# Designing a nanobody against the ribosomal silencing factor RsfS

How does a binder cover greasy side chains when charged ones sit right beside them? Burying the first kind is rewarded, while burying the second without a partner is costly. This site on the ribosomal silencing factor RsfS, from Sulfobacillus sp. hq2, poses that problem: its helices mix acids and lysines with small hydrophobic residues, and a loop runs alongside.

Target sequence: MISREKFHIVREECVIPESSREWAALAAHVAEEKKGEHVVVLDMREVTLVADYFVIVSGHTTIQVAALAEHIEDAMKAAGVSLLHKVGGDKSHWILLDYGAVVVHIFTEEERRYYDLERLWGDADIVTFS

Starting nanobody: DVQLVESGGGLVQPGGSLRLSCAASESILSDYAMAWYRQGPGEQRELVAVIVSERLILYADSVKGRFTISRDNAKNMVYLLMSNLRPEDTAVYYCNRNPDSPWGQGTQVTVSS

In silico complex, binder last:
Amino acid sequence: MISREKFHIVREECVIPESSREWAALAAHVAEEKKGEHVVVLDMREVTLVADYFVIVSGHTTIQVAALAEHIEDAMKAAGVSLLHKVGGDKSHWILLDYGAVVVHIFTEEERRYYDLERLWGDADIVTFS
Amino acid sequence: DVQLVESGGGLVQPGGSLRLSCAASESILSDYAMAWYRQGPGEQRELVAVIVSERLILYADSVKGRFTISRDNAKNMVYLLMSNLRPEDTAVYYCNRNPDSPWGQGTQVTVSS
């Protein structure tokens, strides 16, 4: 989990990401910068073979969910990270961005509570970035 | 597609400074990331810096602490302030949104005694 104690606004100087962990960090930082809520990164490497990390974020509305997805896509592409698959779009309550080793889940808060993904993968470690 | 024009390159001694500018032919969308790349002779183009927002900026390890990316959305400009320049910084520098967008002509930076 990205720490809630660090909600003070500071300039973040990050390296251009070259690993799945750094990809997850970029997506999570973009989500926070663009006012996504409850940003969580899960280490899935000991849980599943399909991805190294999940990044989970909430928006208030389907409009915000779509905006978060667009901003994450834009930043990841600028950093040289290719999107493999996208599920969902405008008016979706859940958008999935598949970067292979990193999968980003963007939900309305109501939809997120319904699926409870963190509890479903409760064996996954929460990752914090500094 | 917006046309991007790089300028501000030149010949500079090691340890010197330059400010590169990237001007858009039309408005740059303020919510989108912008990046600087460079390509040395016979080398692949490499990413140097990305500005996602004023608070989220990425640098290649080789330039972190020496280069500063910034932008002025009112002027449709992106900048790269290069300090403590080294001979290995010699390259043609390009700005772009991402690698799939059309490239400009770039601006040559040469660091030599």

Residues are numbered sequentially along each chain, not by an antibody scheme. All structures and binding effects here are computed predictions, and none is an experimental finding. Each step changed several nanobody residues in the current lead, so no outcome can be pinned on one change.

Step 1. Once serine 53 went to threonine, leucine 56 to tyrosine and tyrosine 59 to alanine, all in CDR2, the nanobody was predicted to grip more loosely than the starting design. Ser53 had hydrogen-bonded to the target's Glu33, Leu56 had rested on its His29 and Val30, and Tyr59 had paired backbones with its Cys14 and Ile16. The variant had no reliable pose, so crowding by the new tyrosine is only a guess.

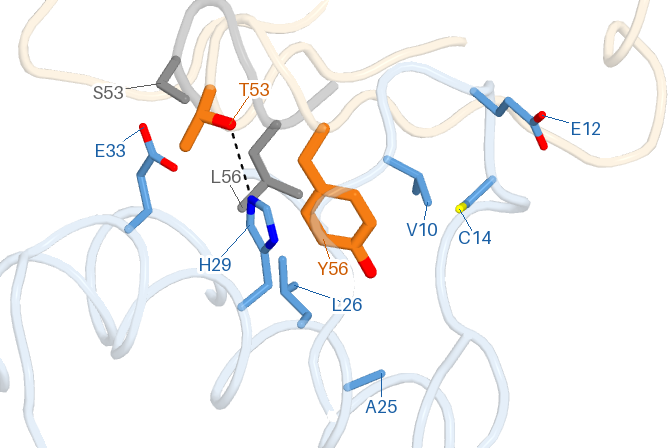
Leucine 56 to tyrosine and serine 53 to threonine near the target's His29 and Glu33, with old side chains gray, new ones orange and target residues blue. Here and below, any dashes link polar atoms that lie close in one sampled model; the text follows the consensus of the predictions, so the two can differ.

Step 2. With valine 50 changed to tyrosine, serine 53 to asparagine and arginine 55 to tyrosine, the complex was expected to form less readily. In CDR2, Val50 had touched the target's Ala78, while Arg55 had lain against its Glu33, near the like charge of its Lys35. No trustworthy placement emerged; two new rings may have outweighed any relief of that repulsion.

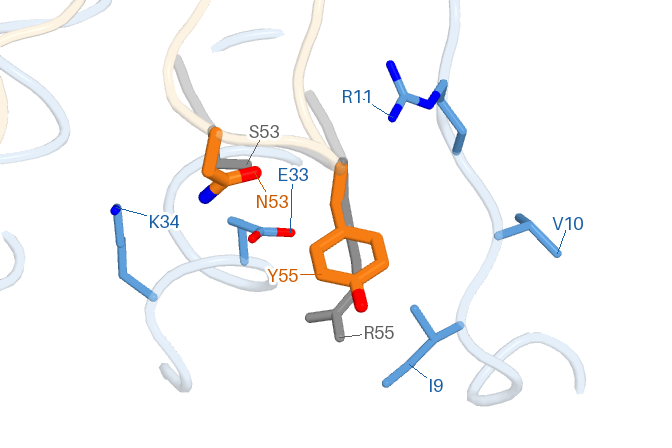
Arginine 55 to tyrosine and serine 53 to asparagine, laid onto the earlier pose near the target's Arg11, Glu33 and Lys34.

Step 3. Predicted binding after changing leucine 56 to valine and leucine 58 to glutamine was, tentatively, reduced. These CDR2 leucines had together covered the target's Cys14, Leu26, His29 and Val30. The new pose was uncertain, but shortening one and making the other polar plausibly left that largely hydrophobic patch poorly covered.

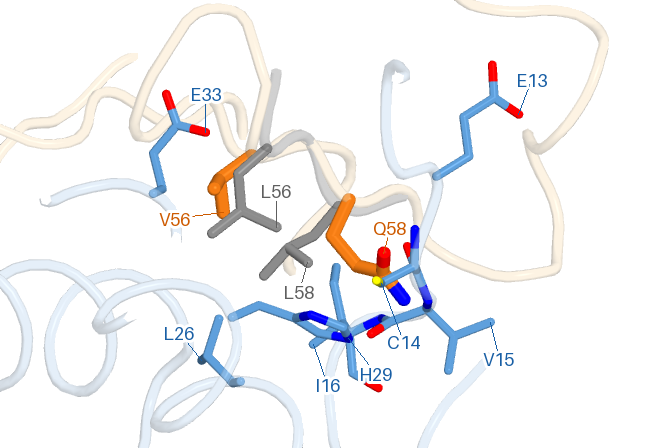
Leucine 58 to glutamine and leucine 56 to valine, laid onto the earlier pose by the target's Cys14, Leu26 and His29.

Step 4. The variant with tyrosine 32 to lysine in CDR1 and tyrosine 59 to valine in CDR2 was probably the stronger binder in the prediction, and became the current lead. Val59 kept the backbone bonds and added contact with the target's Glu13, perhaps because valine suits an extended strand. Lys32 only grazed the target's Asp74, where the tyrosine had packed. Elsewhere, the nanobody's Asp61 reached the target's Val15, and its Arg97 lost a salt bridge to Asp74.

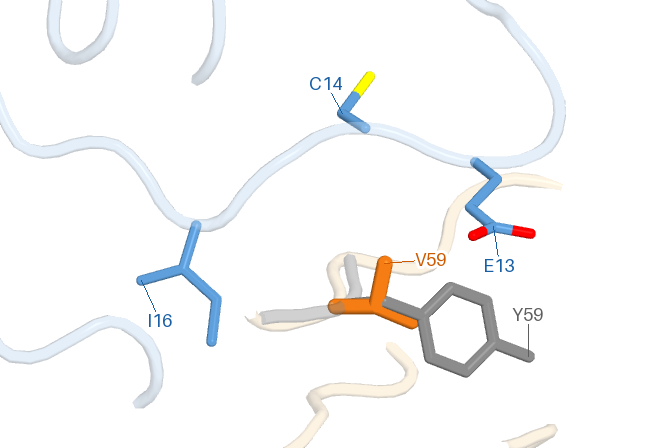
Tyrosine 59 to valine beside the target's Glu13, Cys14 and Ile16.

Step 5. Bearing serine 53 to asparagine, isoleucine 57 to valine and asparagine 98 to tyrosine, the nanobody was predicted to bind far less strongly. Ser53 had held the target's Glu33, Ile57 in CDR2 had made backbone bonds to its Glu12 and Cys14, and Asn98 in CDR3 had leaned on its Lys77. Without a dependable pose, the cause stayed unclear.

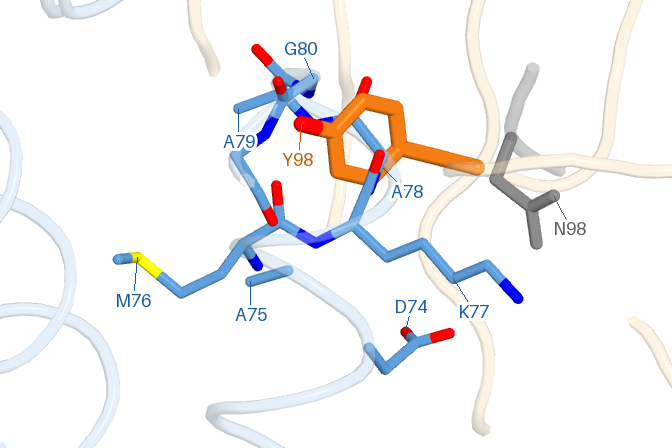
Asparagine 98 to tyrosine, laid onto the earlier pose near the target's Asp74, Lys77 and Ala78.

Step 6. With aspartate 31 to glutamate, alanine 33 to leucine and asparagine 98 to serine installed, the model gave an inferior binder. In CDR1, Glu31 traded packing on the target's His71 for a backbone hydrogen bond to its Lys34. Leu33 covered the target's Asp74, Ala75 and Ala78 but lost alanine's backbone bond to Asp74. Ser98 hardly reached the target's Lys77, which the nanobody's Pro99 now met. The nanobody's Leu47, Val52 and Asp61 each lost a contact, suggesting that added bulk had shifted the fit.

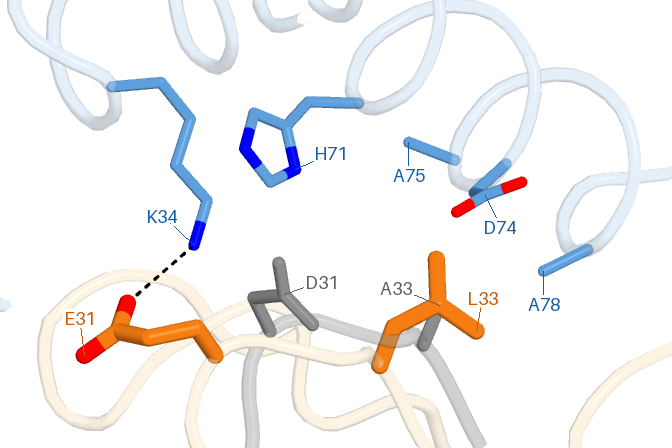
Alanine 33 to leucine and aspartate 31 to glutamate near the target's Lys34, His71, Asp74 and Ala78.

Step 7. Once aspartate 31 became glutamine, valine 52 methionine and arginine 55 alanine, the computed grip was far looser than the current lead's. The old residues had touched the target's His71, Ala75 and Glu33, respectively. The variant could not be placed with confidence, though methionine may have been too long for valine's space in CDR2.

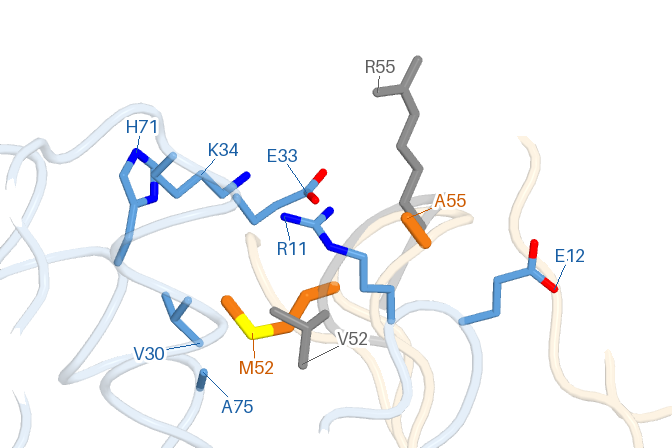
Valine 52 to methionine and arginine 55 to alanine, laid onto the earlier pose near the target's Val30, Glu33 and Ala75.

Step 8. When CDR3 underwent arginine 97 to asparagine and proline 99 to methionine, the complex was predicted to form much less readily. The originals had only brushed the target's Ala78 and Lys77, and no firm pose resulted, so contacts do not explain this. Proline restricts the backbone and may have held the loop in shape.

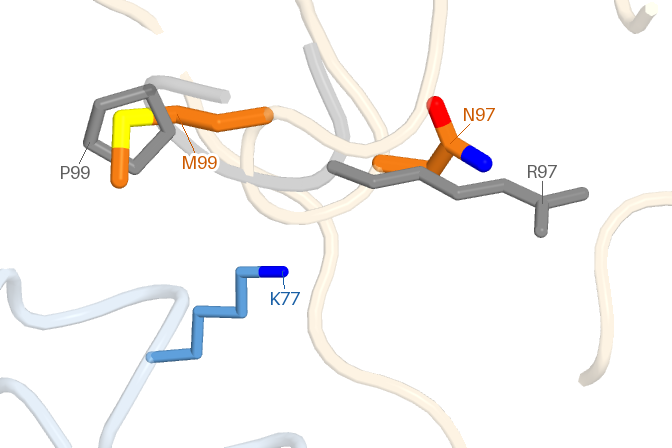
Proline 99 to methionine and arginine 97 to asparagine, laid onto the earlier pose near the target's Lys77.

Step 9. Modelled binding after leucine 56 to phenylalanine and leucine 58 to isoleucine was, tentatively, much reduced. Leu56 had covered the target's His29 and Val30, and Leu58 its Cys14, Ile16 and Leu26. The pose was unreliable, but both replacements were hydrophobic, which hints that shape mattered here as well as greasiness.

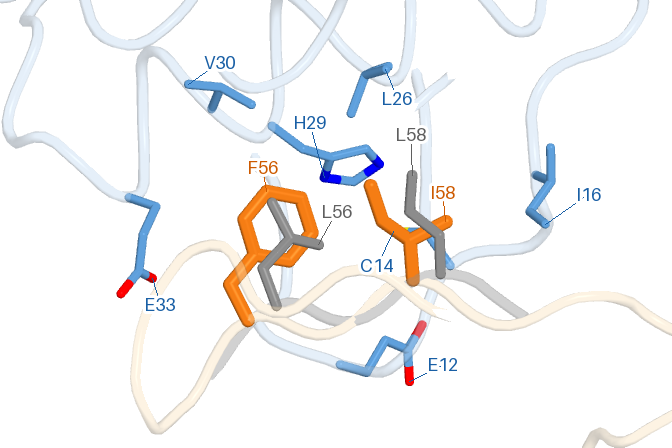
Leucine 56 to phenylalanine and leucine 58 to isoleucine among the target's Cys14, Ile16, Leu26, His29 and Val30.

Step 10. Against the current lead, the variant with serine 53 to tyrosine, arginine 55 to histidine and asparagine 98 to aspartate was probably much the weaker binder, by prediction. Ser53 and Arg55 had both met the target's Glu33, and Asn98 its Lys77. No convincing pose appeared; tyrosine's hydroxyl sits much farther out than serine's and may have overshot Glu33.

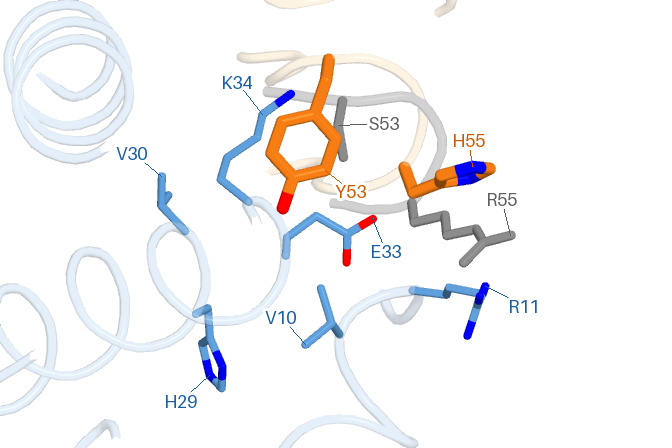
Arginine 55 to histidine and serine 53 to tyrosine near the target's Arg11, Glu33 and Lys34.

Step 11. Carrying alanine 33 to arginine and serine 53 to lysine, the nanobody was expected to bind far less strongly. The small originals had hydrogen-bonded to the target's Asp74 and Glu33. Positive charges look like natural partners for those acids, but the variant found no settled pose, possibly because long side chains lacked room.

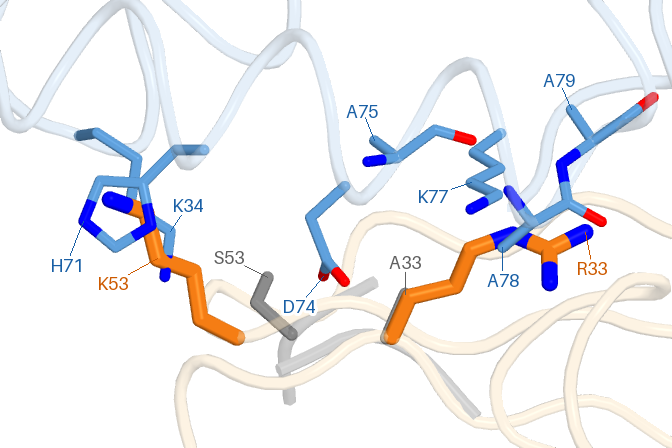
Serine 53 to lysine and alanine 33 to arginine, laid onto the earlier pose near the target's Lys34, Asp74 and Ala78.

Step 12. With leucine 56 to glutamine and isoleucine 57 to tyrosine in place, the prediction was a markedly inferior binder. Leu56 had lain on the target's His29 and Val30, and Ile57 along its loop from Glu12 to Cys14. The new arrangement was unresolved, though a polar amide would seem a poor cover for Val30.

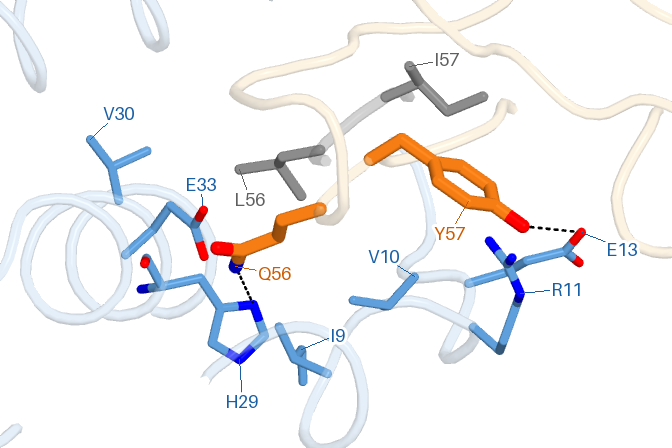
Leucine 56 to glutamine and isoleucine 57 to tyrosine near the target's Glu13, His29 and Val30.

Step 13. Once arginine 55 became glutamine and isoleucine 57 threonine, the nanobody was predicted to grip more tightly, and it became the current lead. Gln55 packed against the target's Arg11 instead of its Glu33. Thr57 kept the backbone bond to the target's Cys14 but let go of Glu12 and Glu13, and the nanobody's Asp61 left Val15. These mostly lost contacts do not explain the gain.

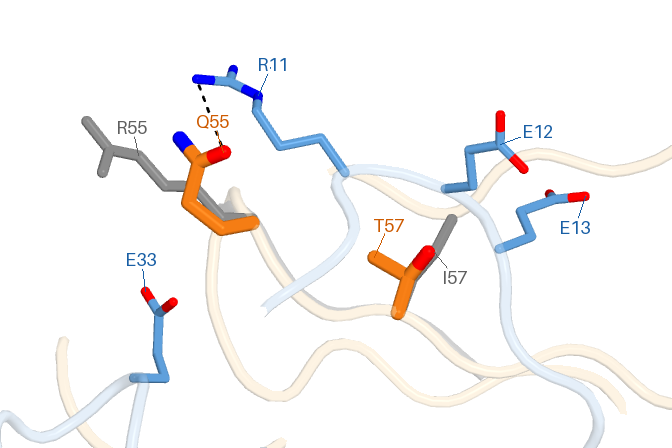
Arginine 55 to glutamine and isoleucine 57 to threonine near the target's Arg11, Glu12, Glu13 and Glu33.

Step 14. After valine 50 to leucine, glutamine 55 to lysine and valine 59 to leucine, the complex was expected to form more readily, making this the current lead. Leu50 still packed on the target's Ala78, but Lys55 only skimmed its Ile9, Arg11 and Glu33, and Leu59 gave up the backbone bonds to Cys14 and Ile16. The benefit may have come from resettling on the helices. The nanobody's Lys32 formed a salt bridge with Asp74 as its Ala33 lost the backbone bond there. Its framework Tyr37 hydrogen-bonded to the Ala78 backbone, and its Val52 moved from Ala75 to Val30.

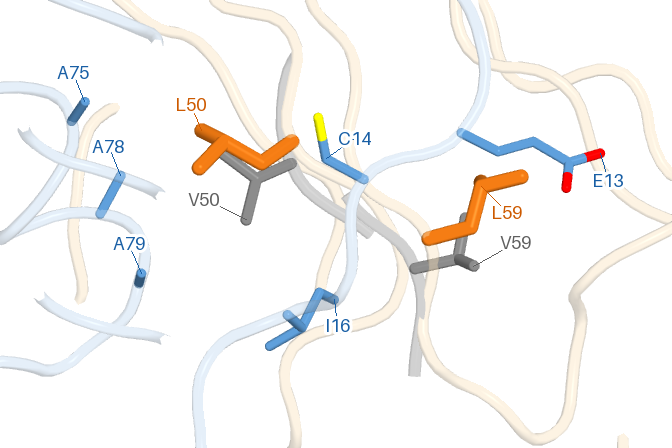
Valine 59 to leucine and valine 50 to leucine near the target's Cys14, Ile16 and Ala78.

Step 15. Computed binding after serine 53 to threonine and asparagine 98 to aspartate was, tentatively, much reduced. Yet Asp98 added a salt bridge to the target's Lys77, Thr53 kept the hydrogen bond to its Glu33, and the nanobody's Leu59 regained a backbone bond with Ile16. Packing was lost between position 53 and Glu33, and between the nanobody's Leu50 and Ala78. Those losses may have mattered, and the new bridge may have added little because the nanobody's Asp100 already paired with Lys77.

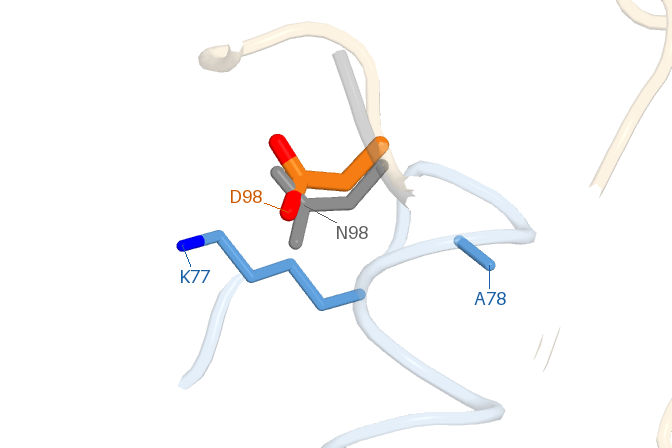
Asparagine 98 to aspartate beside the target's Lys77 and Ala78.

The best design overall came from step 14, carrying Lys32, Leu50, Lys55, Thr57 and Leu59. It was predicted to bind far better than the start, with moderate confidence in its interface.

Final nanobody: DVQLVESGGGLVQPGGSLRLSCAASESILSDKAMAWYRQGPGEQRELVALIVSEKLTLLADSVKGRFTISRDNAKNMVYLLMSNLRPEDTAVYYCNRNPDSPWGQGTQVTVSS

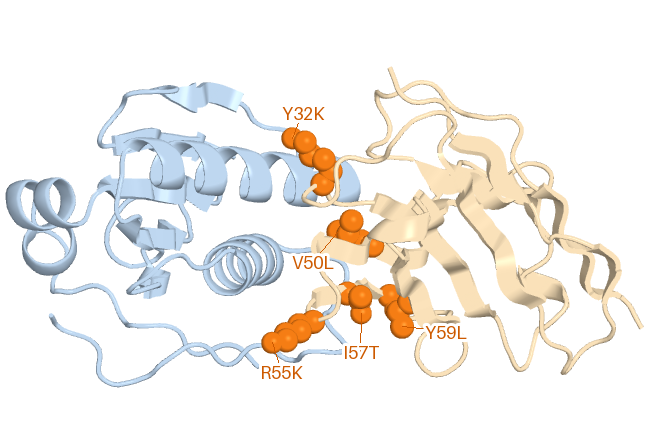
The whole final complex, with the target pale blue, the nanobody pale orange and side chains that differ from the start as orange spheres.

For this target, the predictions favored a well-fitted aliphatic center. That meant nanobody Leu56 and Leu58 over the target's Cys14, Ile16, Leu26, His29 and Val30, supported by Val52 on Val30, Leu50 on Ala78 and framework Leu47 on Ile16 and Ala79. Around it, they favored specific polar partners: the nanobody's small Ser53 for the target's Glu33, Asp31 for His71, Lys32 for Asp74, Tyr37 for the Ala78 backbone, and Asn98 with Asp100 for Lys77.

Nanobody positions 55, 57 and 59 had more latitude, with glutamine or lysine, threonine, and valine or leucine appearing there, respectively, in improved designs. The predictions argued against bulk at 33, new aromatic rings in CDR2, and replacing Ser53, Leu56, Leu58 or Asn98, although each was tried only alongside other changes. They also favored preserving the fit over simply adding a salt bridge.